The target was the head decoration protein of Negativicoccus succinicivorans.

Target sequence: MNLVNKNVGSAAWETLLAGNFPVKTRTITLKKPDKEILFGSAIGLATADKKGALVSKAASDGTEKVYGILLHDVAVADADVPAVVAVTGEFVQDHIIFADGTKADDVRLQAEDRNIYLRKLVNVDKGEK

Starting nanobody, numbered sequentially like the target: QVQLQQSGGGLVQAGGSLRLSCAASGRTSSIHAVGWFRQAPGKEREFVGGILWLIGLTTYADSVRGRFTISRDDAKATVYLQMNSLKPEDTAVYYCATDEDGEEYDQEMNPDIWGQGTQVTVSS

Co-folded model of the target and the binder:
Amino acid sequence: MNLVNKNVGSAAWETLLAGNFPVKTRTITLKKPDKEILFGSAIGLATADKKGALVSKAASDGTEKVYGILLHDVAVADADVPAVVAVTGEFVQDHIIFADGTKADDVRLQAEDRNIYLRKLVNVDKGEK
Amino acid sequence: QVQLQQSGGGLVQAGGSLRLSCAASGRTSSIHAVGWFRQAPGKEREFVGGILWLIGLTTYADSVRGRFTISRDDAKATVYLQMNSLKPEDTAVYYCATDEDGEEYDQEMNPDIWGQGTQVTVSS
């Protein structure tokens, strides 16, 4: 079963998805968000404590790698909070948010090892069969 | 640990509606998803639909899509199954279920915590 079902609430999440690869989900602990983290953010897990943060290629604590894609907005909080991420799926890369100048190409191969596929817009599919 | 207590159910004519409740207690912070399942006499238990606990995202088996709706009341830690346009084929014991460390909320769920079951009977 996929997360291609509608009615995610505050976000048009079906526009996040670029294909039919099954989406699996997980609830994680997100490090205290000192600013809003938006739906579609790429989330990595720190190796030491398994807490999530926005993916940055400049990091070296494990959060330089994509673990999942955030499925809802997360407001600023004073403590760590639970968050739901997609841990597999096909996503429109232009809708995925990273930190510190990080781009889809910086994480594409690593994300694919986890069955997270970052796709370019499909409206240029003249070569499809 | 989590415990699930069901309520609702009963007898209804075809075309009618019922709402089932599944109240969670205990360590509800460990819940990722709650699934609804049903088992008719002489048949295997089957997935009906599921809901992600934190964000309310739902999925449904094809046989009930468009007729059944799953929702959650955060304040009561309760999940509901609203069943509309009921058919005699919907007659079954309905169960809510979860698993504390599970990652699935669709038909691939393998729950280890189950509610007690609620009979739904749809007469023609």

Every structure and outcome here was a computed prediction, and none was tested by experiment.

The first variant, Thr59Ile/Asp106Tyr, was a predicted loss for binding. In the starting nanobody, neither Thr59 in CDR2 nor Asp106 in CDR3 had a steady contact with the target, yet with both replaced, the binder could not be placed with confidence. The old contacts offered no explanation, and either substitution could have been responsible. The starting design remained the incumbent, the best design so far.

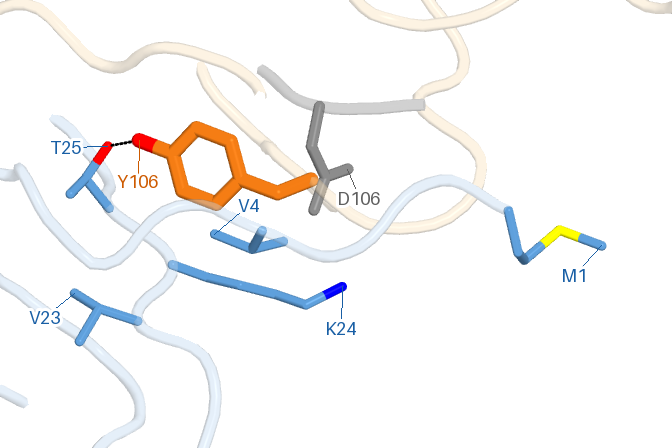
Asp106Tyr near the target's Val23, Lys24 and Thr25, with the old side chain in gray, the new one in orange and target residues in blue. These views use one predicted model apiece and draw its polar contacts as dashes; only those that persist from model to model count as bonds in the text.

Introducing Glu104Asp into the binder increased its predicted affinity for the target. Glu104, in CDR3, had rested against the target's Lys24 and formed a salt bridge with it. Aspartate kept the charge on a side chain one methylene shorter, and hydrogen-bonded instead to the target's Thr25, including its backbone. The pose shifted, and His32 in the binder's CDR1 gained its own hydrogen bond to that residue's backbone.

Thr25 lay in a strand, and a short, less flexible acid may have been better suited to meeting the polar groups there. On that reading, well-placed hydrogen bonds were worth more than the original salt bridge. This variant became the incumbent.

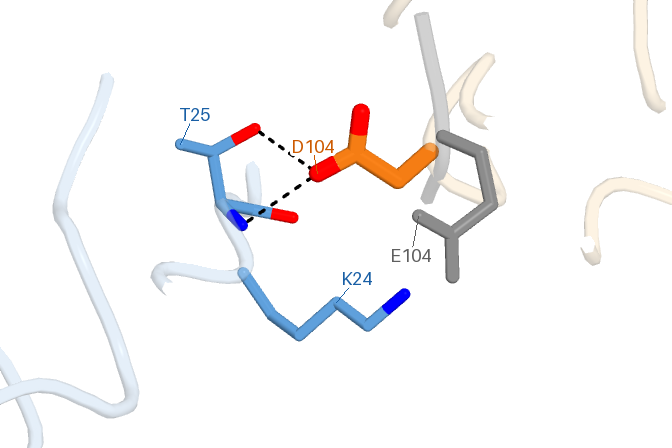
Glu104Asp beside the target's Lys24 and Thr25.

After Ile55Leu/Leu57Phe, the predicted affinity was much lower. Both substitutions were in CDR2. Ile55 had packed against the target's Val8, His72 and Val84, and in a shifted pose leucine kept the latter two but lost Val8. Leu57 had only grazed the target's Val8 and Trp13, whereas phenylalanine settled against Trp13.

You might have expected that aromatic contact to help, and on its own it might have. Perhaps moving the branch point of residue 55 spoiled a close fit, but the two effects could not be separated. Both substitutions were dropped.

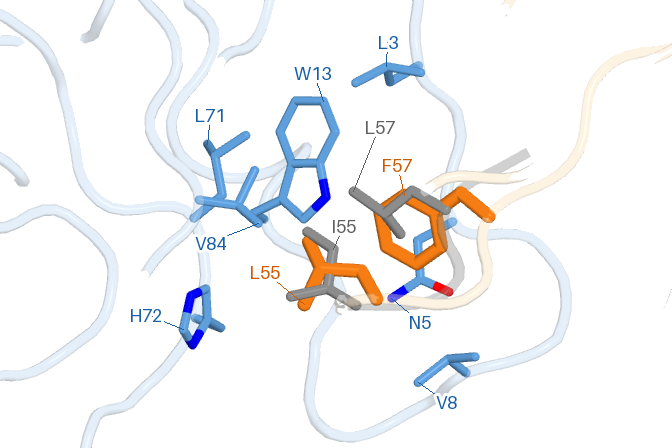
Ile55Leu/Leu57Phe among the target's Val8, Trp13, His72 and Val84.

With Leu52Gly/Leu54Phe, the binder was predicted to rank far below the incumbent. These CDR2 leucines had both lain against target strands, Leu52 on Thr25 and Leu54 on Pro82, Ala83 and Val84. The variant yielded no trustworthy pose. Glycine removed a side chain and allowed the backbone more freedom, while phenylalanine put a broad, rigid ring where a smaller group had fitted. Either could have upset the loop, and the incumbent stayed.

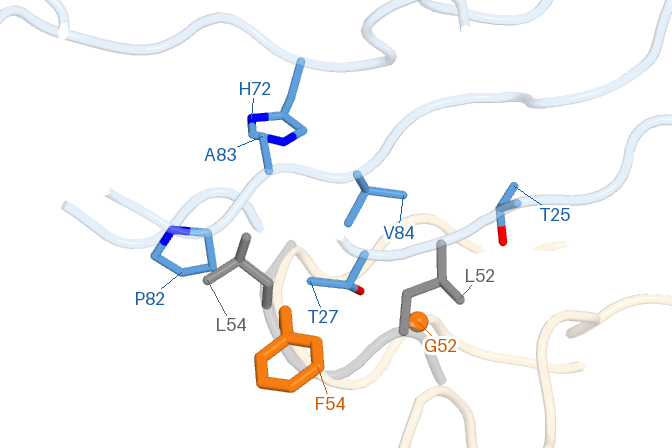
Leu52Gly/Leu54Phe with the target's Thr25, Pro82, Ala83 and Val84.

Once Gly102Glu was in place, the binder was expected to hold the target more loosely. This CDR3 position had no lasting contact with the target as either residue, although the pose moved. Glycine can adopt backbone angles that other residues find costly, and the loop may have needed that freedom. Another negative charge in an already acidic loop was also a possible cause. The glycine was kept.

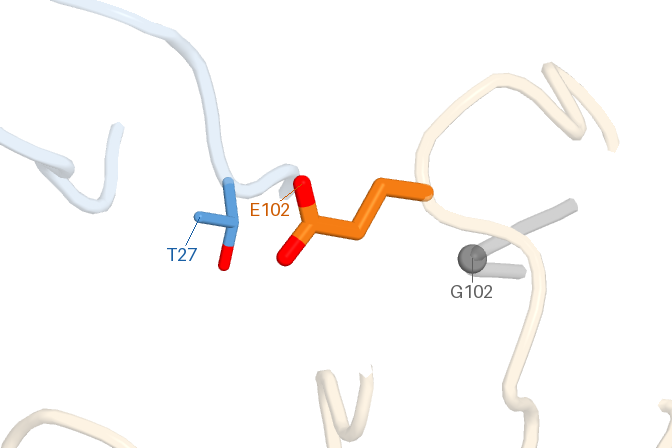
Gly102Glu near the target's Thr27.

Leu57Trp/Glu103Ala was a predicted gain for binding. Where the binder's Leu57 had just brushed the target's Val8 and Trp13, tryptophan packed against both and reached Leu71 as well. In CDR3, Glu103 had formed a salt bridge with the target's Arg26 in the starting design, but it had no steady partner in the incumbent. Alanine there made only a glancing contact with Arg26.

The tempting interpretation was that the large indole ring covered a hydrophobic patch that leucine could hardly reach, while little was lost with the glutamate. Neither substitution was tested alone, though, so the credit belonged to the pair. Both were carried forward in the new incumbent.

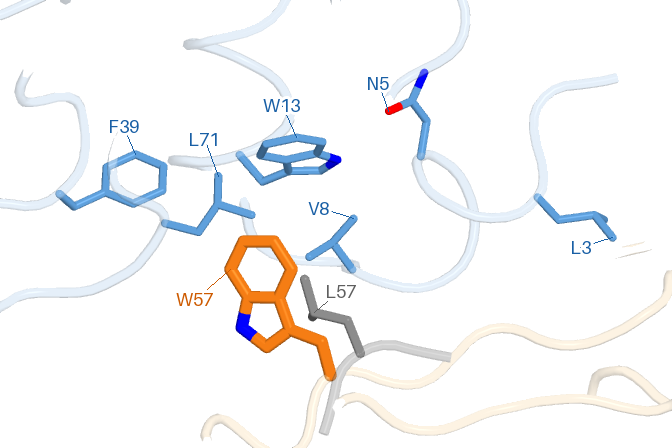
Leu57Trp with the target's Val8, Trp13 and Leu71.

Introducing Leu54Asn decreased the predicted affinity. The binder's leucine had spanned the target's Pro82, Ala83 and Val84, and asparagine retained only Pro82. The two side chains are similar in size, but an amide needs hydrogen-bonding partners to make up for leaving water, and these nonpolar side chains had none to offer. That suggested a need for hydrophobic character at position 54, and the leucine stayed.

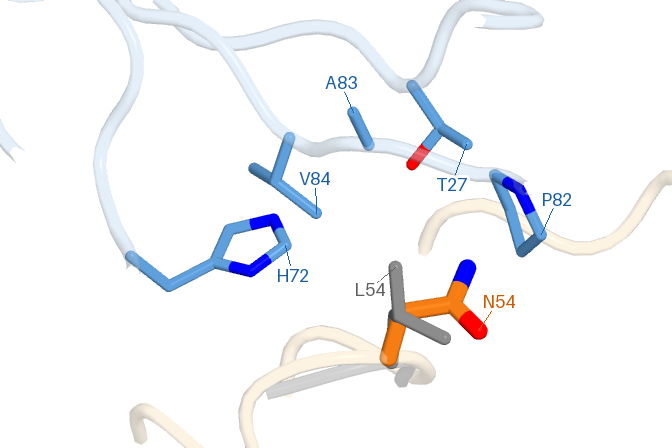
Leu54Asn facing the target's Pro82, Ala83 and Val84.

After Glu100Thr/Gln107Leu, the predicted affinity was about the same. Neither CDR3 position engaged the target steadily, before or after. The pose shifted and the binder's Trp57 picked up packing against the target's Leu3, but that extra contact came with no net advantage. The loop apparently tolerated this pair of substitutions, and they were not adopted.

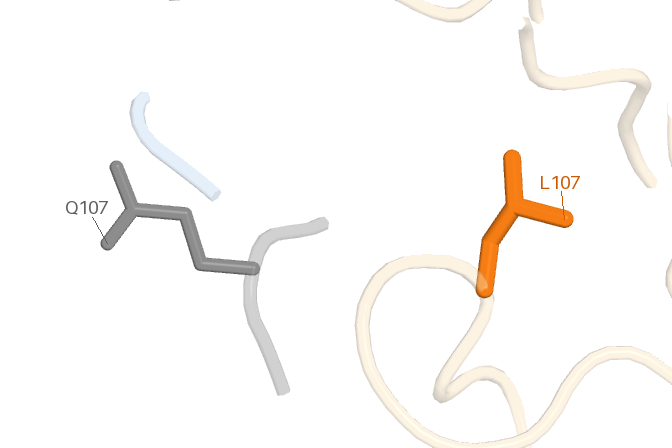
Gln107Leu, with the old binder laid onto the new pose and no target residue close enough to be drawn.

With His32Gln/Gln107Asp, the binder fell far below the incumbent in predicted binding. His32 had made an extensive set of contacts from CDR1. It hydrogen-bonded to the target's Thr25 and Thr27, including their backbones, and packed along Thr25, Arg26 and Thr27. The binder's Gln107 had no regular partner. No reliable pose emerged for the variant.

Glutamine can also donate and accept hydrogen bonds, but it lacks the flat ring that holds histidine's nitrogens in a fixed geometry. That made His32Gln the natural suspect, although the new charge at position 107 could also have contributed. Neither was kept.

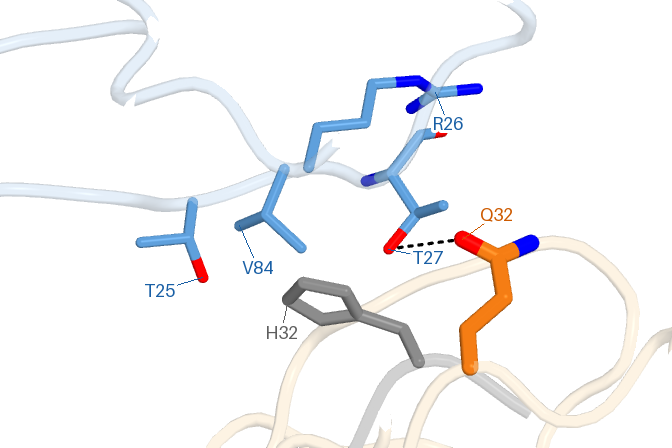
His32Gln against the target's Thr25, Arg26 and Thr27.

With Asp106Leu in place, the binder was modelled as binding more loosely. In the incumbent, Asp106 had come to form a salt bridge with the target's Lys24, and leucine made no stable contact in its stead. The pose shifted, the binder's Glu108 took up a salt bridge with Lys24, and its Trp57 packed against the target's Leu3. These contacts evidently did not make up the difference. An acid seemed useful at this particular position, and the aspartate was retained.

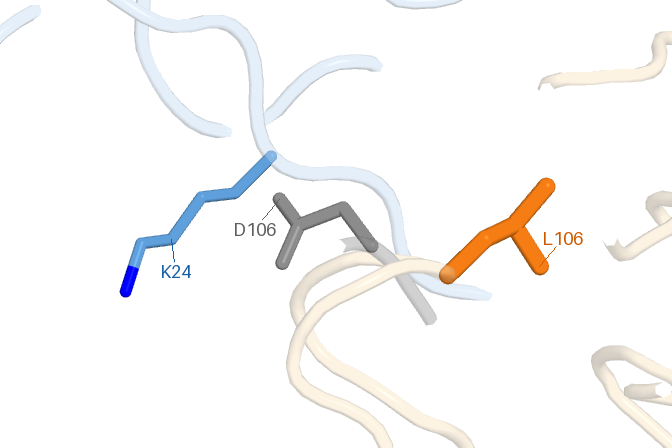
Asp106Leu near the target's Lys24.

Thr58Tyr was a predicted loss for binding. Thr58, in CDR2, had only skimmed the target's Asn7 and Val8. Tyrosine packed against Asn7 and hydrogen-bonded to its backbone, while the binder's Glu108 gained packing against the target's Lys24. So here was a variant that added contacts and still fared worse. The contacts did not explain it, though a bulky ring may have carried a cost in the shape of the loop. The incumbent stood.

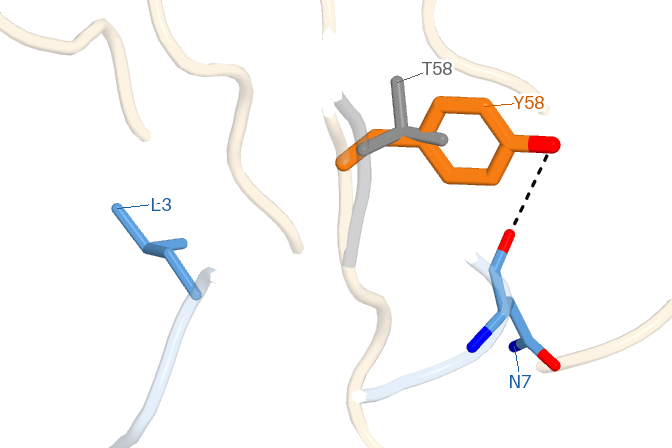
Thr58Tyr near the target's Leu3 and Asn7.

Introducing Trp57Arg/Glu108Phe sharply decreased the predicted affinity. The binder's Trp57 had lain against the target's Val8, Trp13 and Leu71, while Glu108 in CDR3 had been only in marginal contact with the target's Lys24. The variant could not be positioned with any certainty. Arginine would have brought a charge to a hydrophobic patch, and phenylalanine removed an acid near a lysine. The first looked like the greater disruption, but the pair could not establish that. Both were discarded.

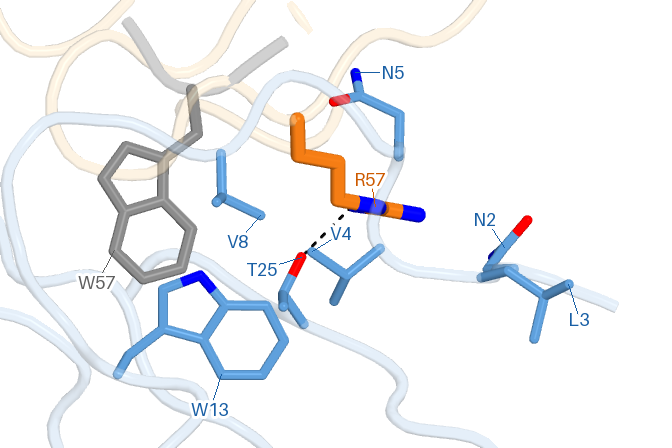
Trp57Arg with the target's Leu3, Val8 and Trp13.

After Thr58Ala, the predicted affinity was essentially unchanged. The threonine's faint contacts with the target's Asn7 and Val8 gave way, in a shifted pose, to similarly faint ones with Lys6 and Asn7. Taken with the tyrosine result, this suggested a peripheral position where a small residue sufficed and the threonine hydroxyl contributed little. The incumbent kept Thr58.

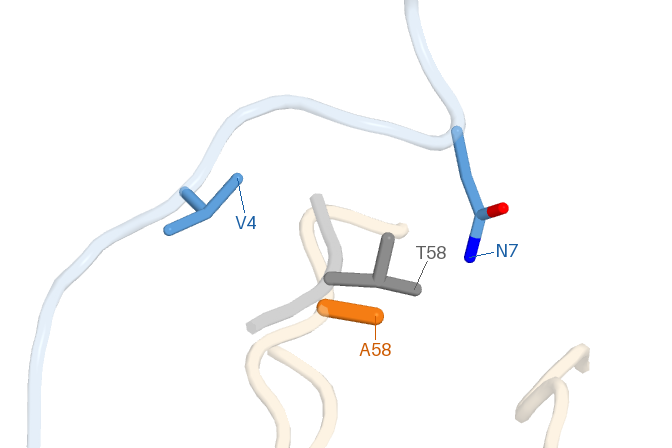
Thr58Ala near the target's Val4 and Asn7.

With Tyr105Ile/Met109Thr, the binder was predicted to rank far above the incumbent. Neither of these CDR3 positions had a steady contact with the target, either before or after, so direct contacts could not account for the size of the gain. The pose did shift. Both new residues were beta-branched, which restricts backbone freedom, and they may have helped shape the loop that presented the binder's Asp104 and Asp106. That was conjecture, and their separate contributions were unknown. The pair went forward as the new incumbent.

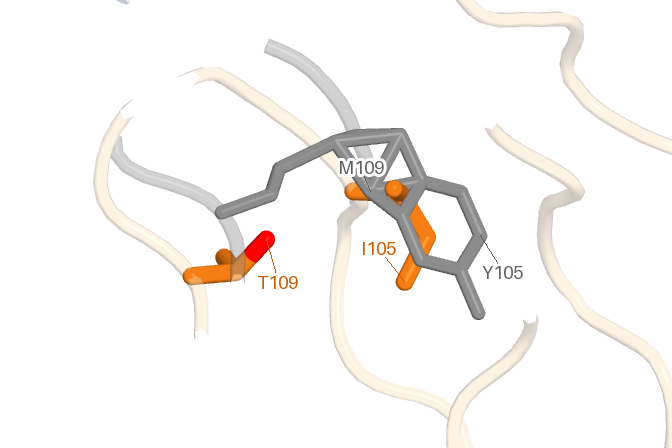
Tyr105Ile/Met109Thr, with no target residue near enough to be drawn.

Once Asp104Ser was made, the binder was predicted to bind less tightly. In the incumbent, Asp104 packed against the target's Lys24 and Thr25 and hydrogen-bonded to Thr25, including its backbone. Serine preserved the hydrogen bonding but lost the packing, along with the negative charge near the lysine. Since glutamate had also fared worse, the position seemed to call for aspartate's particular combination of reach and chemistry. Asp104 stayed.

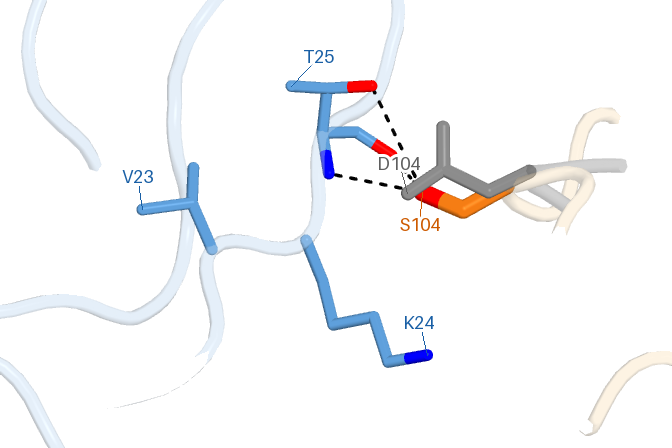
Asp104Ser beside the target's Val23, Lys24 and Thr25.

Leu52Ser/Gln107Tyr was a large predicted loss for binding. By this point the binder's Leu52 made only light contact with the target's Thr25 and Val84, and serine kept just the touch on Val84. Position 107 stayed out of steady contact, while the binder's Glu108 gained a salt bridge with the target's Lys24.

Those small changes hardly explained so large a drop. Leu52 may have supported CDR2 from within, which would also fit the earlier variant containing Leu52Gly, but both times a second substitution clouded the picture. The pair was rejected.

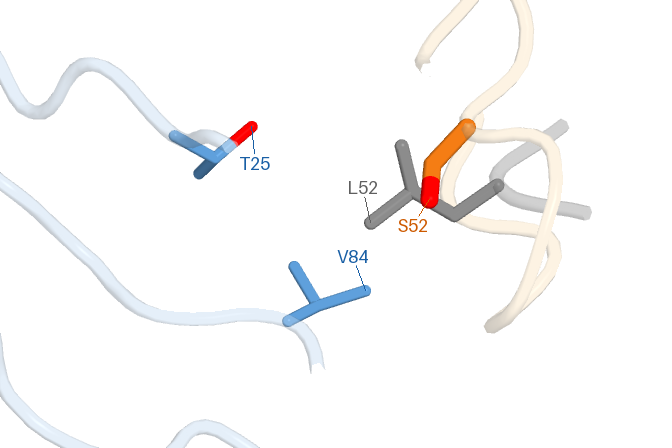
Leu52Ser near the target's Thr25 and Val84.

Introducing Leu54Gly greatly decreased the predicted affinity. The binder's leucine had covered the target's Pro82, Ala83 and Val84, and glycine was left with only a trace of contact at Val84. This single substitution showed how much the prediction depended on position 54. Asparagine had kept some packing and suffered a plain loss, while glycine kept almost none, probably loosened the loop too, and suffered a large one. Leu54 was retained.

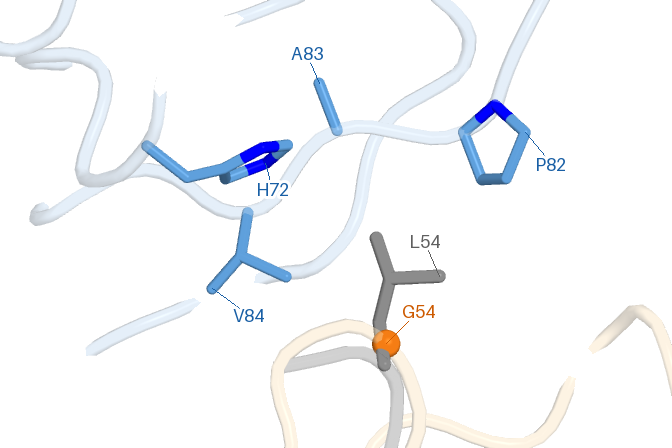
Leu54Gly facing the target's Pro82, Ala83 and Val84.

The best design overall therefore carried Leu57Trp/Glu103Ala/Glu104Asp/Tyr105Ile/Met109Thr. It was predicted to bind far better than the starting nanobody, and its interface was modelled with confidence.

Final sequence: QVQLQQSGGGLVQAGGSLRLSCAASGRTSSIHAVGWFRQAPGKEREFVGGILWLIGWTTYADSVRGRFTISRDDAKATVYLQMNSLKPEDTAVYYCATDEDGADIDQETNPDIWGQGTQVTVSS

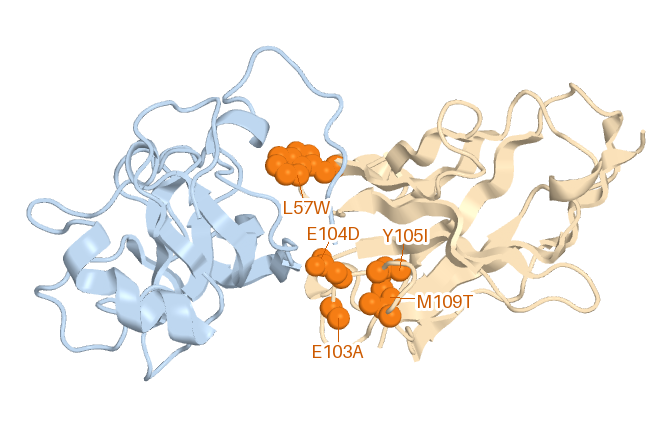
The whole final complex, with the target in pale blue, the binder in pale orange and the side chains that differ from the start as orange spheres.

So what did this target want from a binder? Along its strand from Lys24 to Thr27, the predictions favored precisely placed polar groups. The binder's His32 lay along the strand and hydrogen-bonded to Thr25 and Thr27, and the backbone of its Asp101 hydrogen-bonded to Arg26. Aspartate was preferred over glutamate or serine at binder position 104, facing Thr25, and over leucine at 106, where it paired with Lys24.

Beside that strand, the predictions favored hydrophobic side chains from CDR2: Leu54 on the target's Pro82, Ala83 and Val84, Ile55 on its His72 and Val84, and the large ring of Trp57 on its Leu3, Trp13 and Leu71. The evidence was firmest for Leu54, since His32, Ile55 and Trp57 were only ever changed alongside another residue. Away from direct contact, the favored choices in the binder were Gly102 and the pairing of Ile105 with Thr109.

The predictions argued against a polar or absent side chain at binder position 54, a bulky ring at 58, glutamate at 102 and loss of the acid at 106. More tentatively, they argued against shrinking Leu52, replacing His32 or putting a charge at 57. Extra contacts alone were no assurance of better predicted binding, and residues with no steady hold on the target could still matter a great deal.